The binder covers a surface of the DUF952 domain-containing protein from Bacteroidota that is built mostly from loops, with contributions from helices and strands. Aromatic and aliphatic side chains lie there among polar and charged ones. All structures and binding effects described here are computed, and none has been measured.

The target has the sequence: MMLLHHIVTPEWWAKFEGLSHYESETLAQETFIHFSTPEQVEGTLNRFFVGVPRLILLHINQDLLEAELKFESAGDHGVFPHLYGKLNMSAVTQVEVIQPDTDGIWKR

The starting design, a 93-residue minibinder, has the sequence: MKRKEKEEVYREIKEYIGKYFRELDPDGFLSFLDEVEKRLPEYSDVIEEAKRAVRIVKKISDEEEFQIKLAIVGARFLMRFFLKLFSEPDEDQ

In silico complex, binder last:
């Protein structure tokens, strides 16, 4: 099983409970959903989610994805997984609540 | 824009956004976005969407909901700005 992650707010995630497919808030504008590998999660959290007190971390089985997955360069920041289409919920293996430490720093 | 300049621009923007979350200052955030838009007008699509989101959050009366949603607006802006900034070719040559 190839594990990928998606980071989403609890409020946005709640809109898709019970549905067969999830879409990120920016999917229509960017044409893809942002994923992270396990090794990329901590950096992504600290790069983008400054000041956010709580998030949902989806655990995703890459082998079960219906839409096209591409690994695309973000320059020196690495190669990131992008899902070009909606995320089928059958690929989500765990929904994890995550929070930063008392200093506001995300650790994984 | 050269790669080194892109890194510095992003670092500066992230620092300012973190400040406005800690101070819970949506008007300061709007003023900052205006300044970024003047400097980088090609980012107007990302910036204008952030401004609209901040104005919506500004109307929230519940303090806890306001704080959480303001932080989320900032995070969404940082992500979209980062992707646009680093998806463009560097001007290192």
């Amino acid at each position: 099983m190839m594990l990928l992650h998606h980071i989403v707010t609890p409020e946005w995630w709640a809109k898709f409970e019970g549905l067969s497919h999830y879409e990120s808030e920016t999917l229509a504008q960017e044409t893809f959903i942002h994923f992270s590998t396990p090794e990329q999660v901590e950096g992504t959290l600290n790069r983008f989610f400054v000041g956010v007190p709580r998030l949902i971390l989806l655990h995703i089985n890459q082998d079960l994805l219906e839409a096209e997955l591409k690994f695309e360069s973000a320059g020196d920041h690495g190669v990131f997984p992008h899902l070009y289409g909606k995320l089928n919920m059958s690929a989500v293996t765990q929904v994890e609540v995550i929070q930063p430490d008392t200093d506001g720093i995300w650790k994984r | 824009m050269k790669r080194k300049e892109k890194e510095e621009v992003y670092r500066e923007i992230k620092e300012y956004i973190g400040k406005y979350f800690r101070e819970l200052d949506p008007d300061g955030f709007l003023s900052f976005l205006d300044e970024v838009e003047k400097r980088l007008p090609e980012y107007s699509d990302v910036i204008e969407e952030a401004k609209r989101a901040v104005r919506i959050v500004k109307k929230i009366s519940d303090e806890e909901e306001f704080q959480i949603k303001l932080a989320i607006v900032g995070a969404r802006f940082l992500m979209r700005f980062f992707l646009k900034l680093f998806s463009e070719p560097d001007e290192d040559q």

Each round compares a variant with the parent sequence, meaning the best design up to that point. Mutations are carried forward only when the variant improves on it.

The first round changes F to Y at position 82, in binder helix 4, and the prediction for this variant is weaker binding. Tyrosine adds a hydroxyl to the ring, but neither design is placed reliably on the target, so no contact explains the loss.

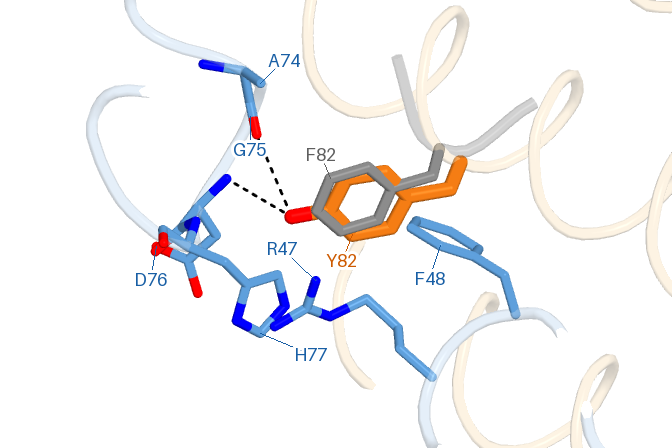
F to Y at position 82, with the old side chain in gray, the new one in orange, and target R47, F48, A74, G75, D76 and H77 in blue. Each close-up shows one of several predicted models, with close polar atoms joined by dashes; a bond that most other predictions lack is treated as absent in the text.

I to S at position 72, also in helix 4, is probably indistinguishable from the parent sequence in predicted affinity. The serine grazes target T9, but the parent offers no dependable pose for comparison.

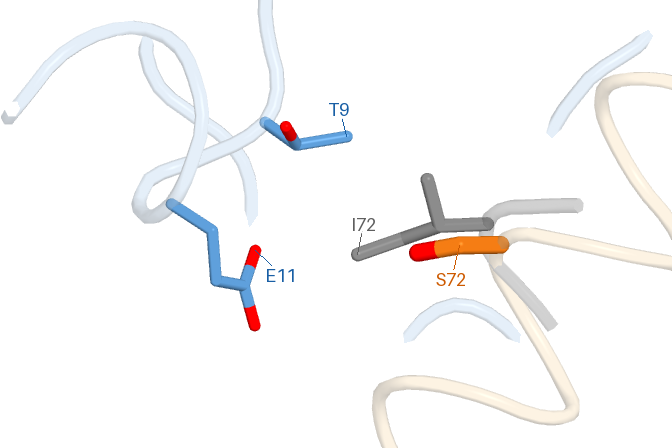
I to S at position 72, with target T9 and E11.

Relative to the parent sequence, F to D at position 82 is predicted to bind worse. A small acid replaces a large hydrophobic ring, and the binding geometry remains unresolved.

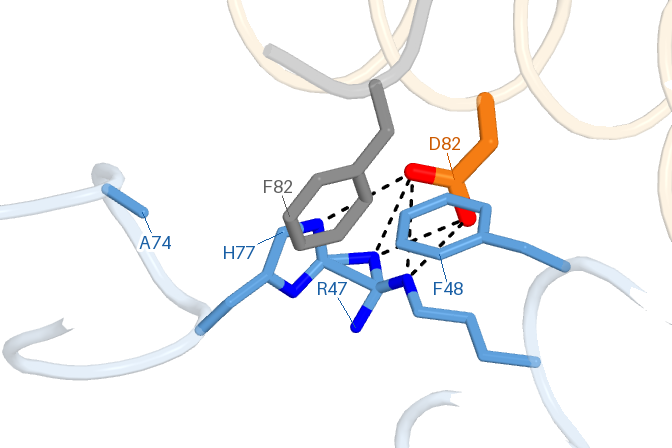
F to D at position 82, with target R47, F48, A74 and H77.

For the variant combining A to S at position 71 with F to D at position 82, both in helix 4, the expected result is weaker binding. The aspartate is already unfavorable alone, and without a trustworthy pose the serine's role is unclear.

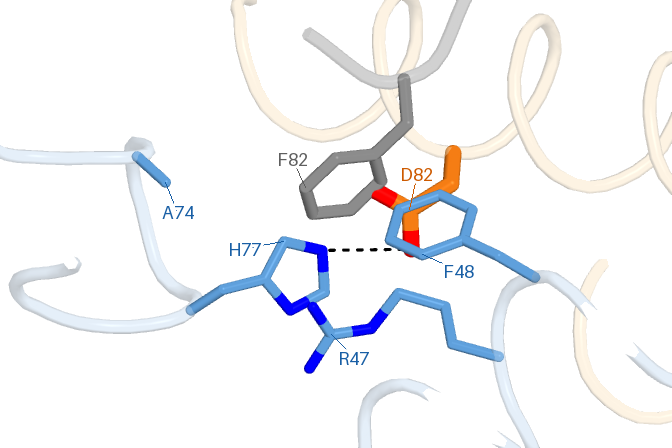
F to D at position 82 in the double variant, with target R47, F48, A74 and H77.

R to K at position 80 probably leaves computed affinity where it stands. The exchange preserves a positive charge on helix 4, although no settled pose shows what that charge does.

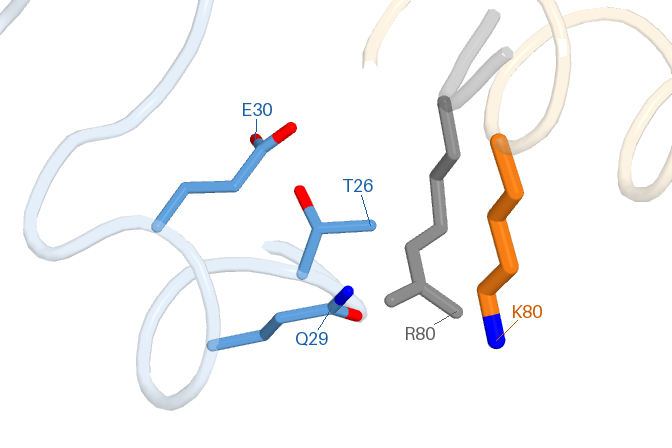
R to K at position 80, with target T26, Q29 and E30.

Against the parent sequence, E to I at position 7 is modelled as binding worse. Helix 1 trades an acid for a branched hydrophobic residue, but the placement is too uncertain to supply a reason. The starting design remains the parent.

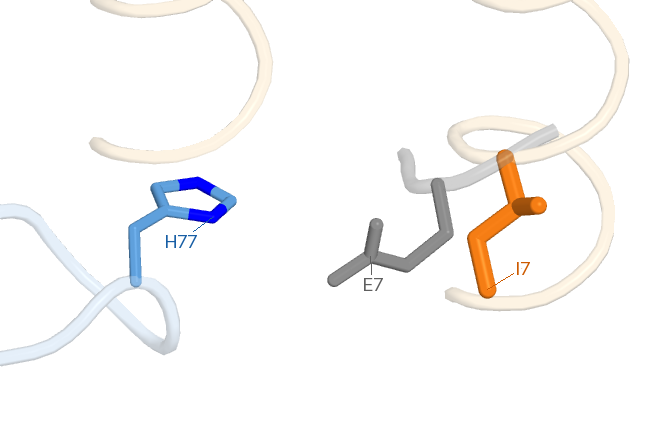
E to I at position 7, with target H77.

For F to L at position 21, in helix 1, the prediction is stronger binding. The binder now adopts a well-defined pose, with L21 resting against target G51. Glycine leaves the loop backbone accessible, and leucine may fit against it more easily than a bulky ring. This variant becomes the parent sequence.

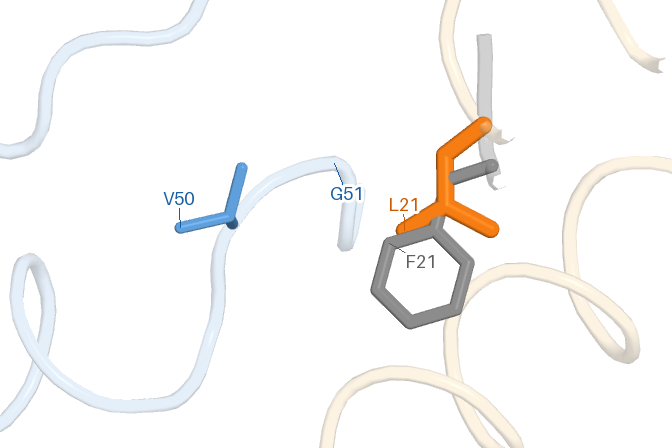
F to L at position 21, with target V50 and G51.

On this background, I to S at position 72 is probably level with the parent sequence in predicted affinity. Isoleucine lies against target T9, whereas serine only brushes T9 and E11. Binder Q67 and K69 gain packing with target P53 and E11, respectively, which may offset the loss. The mutation is not retained.

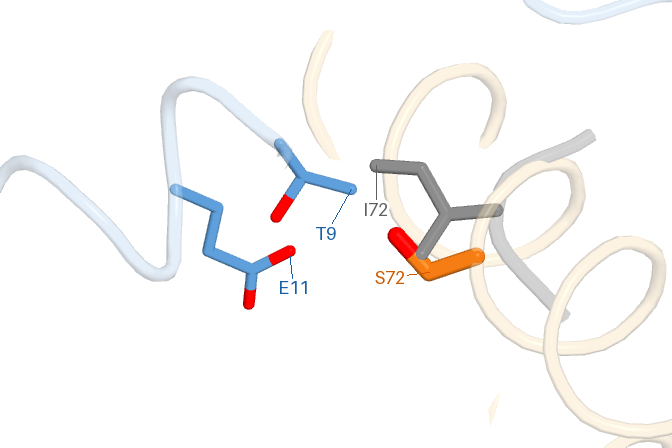
I to S at position 72, with target T9 and E11.

Compared with the parent sequence, A to Q at position 71 is expected to bind worse. Both residues pack against target V52, the glutamine adds a hydrogen bond to the backbone of target G51, and binder I68 gains contact with target E11. These gains do not explain the result, though the longer side chain may be costly to accommodate.

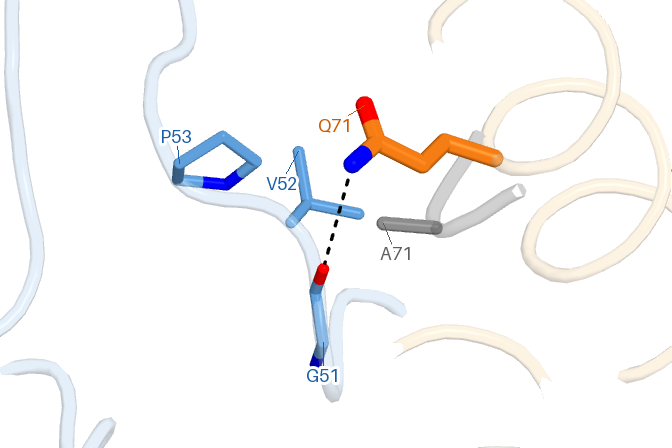
A to Q at position 71, with target G51, V52 and P53.

With K to R at position 69, in helix 4, the computed outcome is weaker binding. Lysine makes glancing contact with target E11, while arginine finds no lasting partner. So small a change hardly accounts for the loss, but positive charge alone is apparently insufficient here.

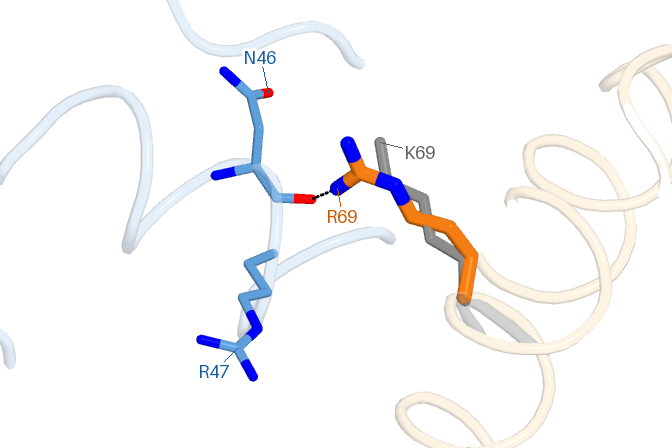
K to R at position 69, with the old binder laid onto the new pose and target N46 and R47 drawn.

I to V at position 17, in helix 1, together with I to S at position 68, in helix 4, is predicted to bind far more tightly than the parent sequence. I17 has no persistent target contact, and V17 only skims target V50. I68 lies at the fringe of target P53 and R54, whereas S68 hydrogen-bonds to target T9 and E11 and packs against the latter. Binder E65 also comes to rest on E11, and binder K69 forms a salt bridge with target E25.

These contacts suggest that a small hydroxyl-bearing residue lets helix 4 settle onto a polar patch. Neither mutation is tested alone, however, so the gain belongs to the pair, and both are carried forward.

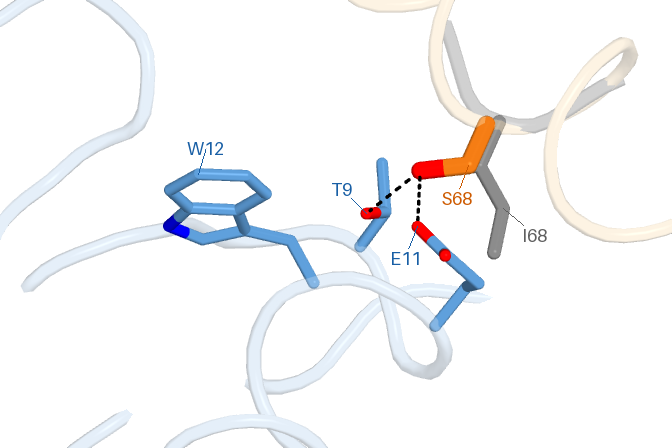
I to S at position 68, with the old binder laid onto the new pose and target T9, E11 and W12 drawn.

Versus the new parent sequence, S to K at position 68 is modelled as binding far worse. Lysine forms a salt bridge with target E11, but the serine's hydrogen bonds disappear and the binder shifts. Binder E65 loses its packing with target E11, and binder K69 its pairing with target E25. The long side chain seems to gain a charge interaction at the expense of the surrounding network.

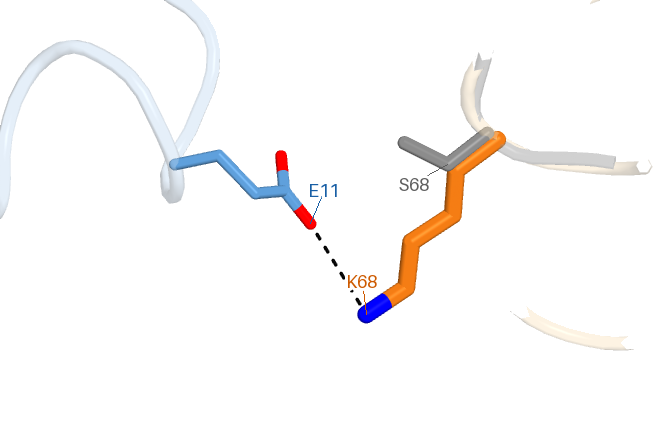
S to K at position 68, with the old binder laid onto the new pose and target E11 drawn.

For K to R at position 14 with L to I at position 83, the prediction is roughly unchanged binding. In helix 1, arginine keeps the lysine's packing against target R47 and V50 but loses its hydrogen bond to the backbone of target N46. In helix 4, isoleucine gives up the leucine's contact with target A74. Closer packing of binder V17 against target V50 may compensate. Neither mutation is kept.

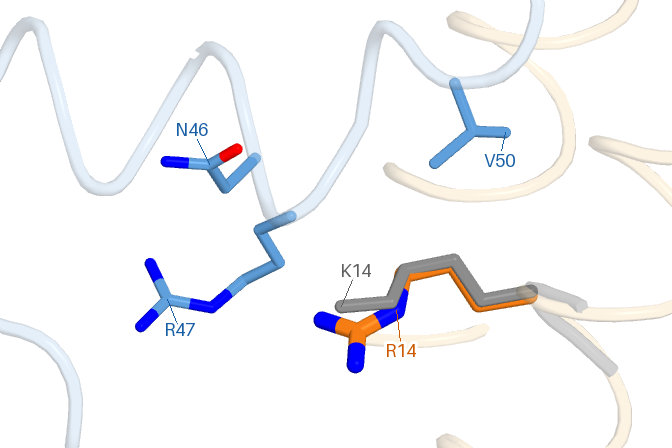
K to R at position 14, with target N46, R47 and V50.

G to S at position 18 with L to Y at position 21, both in helix 1, is expected to bind far more loosely than the parent sequence. G18 grazes target V50 and G51, and S18 only V50. Tyrosine retains the leucine's contact with G51, packs against V50 and hydrogen-bonds to its backbone.

The binder also moves. Its E7, Y10 and R76 gain contacts with target H77, F48 and E25, respectively, while its K14 and E65 lose their packing with target V50 and E11, and its S68 no longer bonds to target T9. Added bulk beside the loop may displace the binder, although the effects of the two mutations cannot be separated.

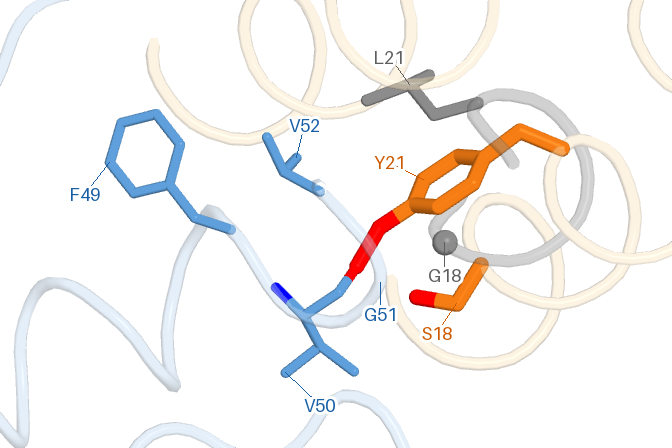
L to Y at position 21 and G to S at position 18, with target F49, V50, G51 and V52.

Relative to the parent sequence, I to S at position 72 is predicted to bind better. Isoleucine here packs against target T9 and E25, and serine replaces that packing with a hydrogen bond to E25. The same mutation is neutral in both earlier backgrounds, where this bond is absent. Plausibly, the mutations at positions 17 and 68 bring position 72 within reach of the carboxylate, which a hydroxyl suits better than a hydrocarbon. S72 joins the parent sequence.

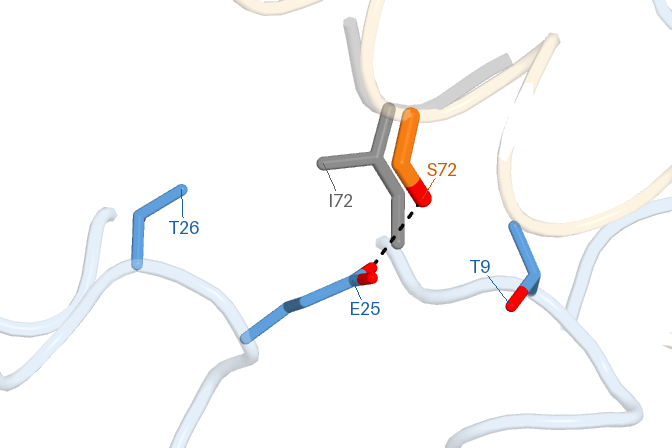
I to S at position 72, with target T9, E25 and T26.

With F to N at position 86, in helix 4, computed binding stays about the same. Both side chains lie against target H77, suggesting that this contact does not require an aromatic ring. The parent keeps its phenylalanine.

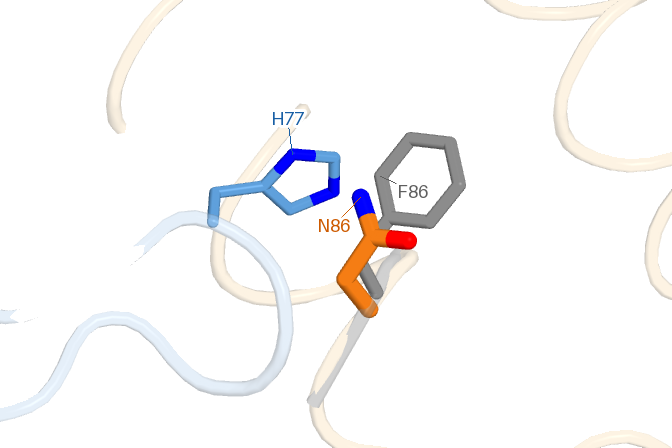
F to N at position 86, with target H77.

F to R at position 82 is predicted to bind far more weakly than the parent sequence. The phenylalanine nestles among target R47, F48 and H77, whereas the arginine variant cannot be placed reliably. Losing the ring and bringing a positive charge near R47 may both contribute. Since tyrosine and aspartate are also unfavorable in the starting design, the site appears to prefer a wholly nonpolar side chain.

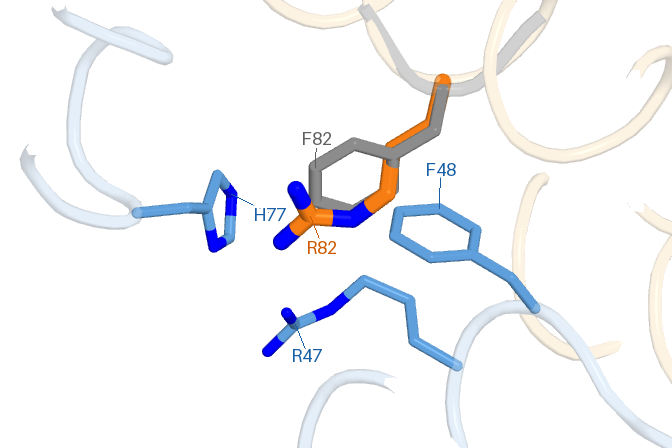
F to R at position 82, with the variant laid onto the earlier design's pose and target R47, F48 and H77 drawn.

The best design overall carries I to V at position 17, F to L at position 21, and I to S at positions 68 and 72. It is predicted to bind far better than the starting design, through a confidently modelled interface.

Its sequence is: MKRKEKEEVYREIKEYVGKYLRELDPDGFLSFLDEVEKRLPEYSDVIEEAKRAVRIVKKISDEEEFQSKLASVGARFLMRFFLKLFSEPDEDQ

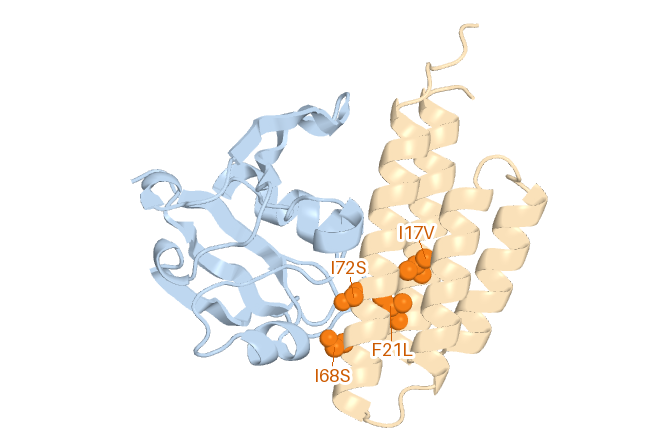
The final complex, with the target in pale blue, the binder in pale orange and the side chains that differ from the start as orange spheres.

Taken together, the predictions favor a binder that engages this surface through helices 1 and 4. Facing target T9, E11 and E25, they favor small hydrogen-bonding residues: S68, introduced alongside V17, and S72 once that pair is present. Binder K69 forms a salt bridge with the same E25. Further along helix 4, nonpolar residues carry the interface, with A71 against target V52, A75 against target F49, and L78, M79 and F82 around target F48. On helix 1, leucine is preferred at position 21, and Y10 and K14 hydrogen-bond to the target backbone. Binder R3 and R76 pair with target D76 and E30, although these salt bridges, like several of the packing contacts, are not tested by mutation.

Position 86 tolerates asparagine, but the predictions disfavor tyrosine or the charged residues tried at position 82, lysine at 68, arginine at 69, glutamine at 71, and added bulk at 18 and 21 together. They also weigh against gaining a hydrogen bond or salt bridge at the cost of the network around target T9, E11 and E25.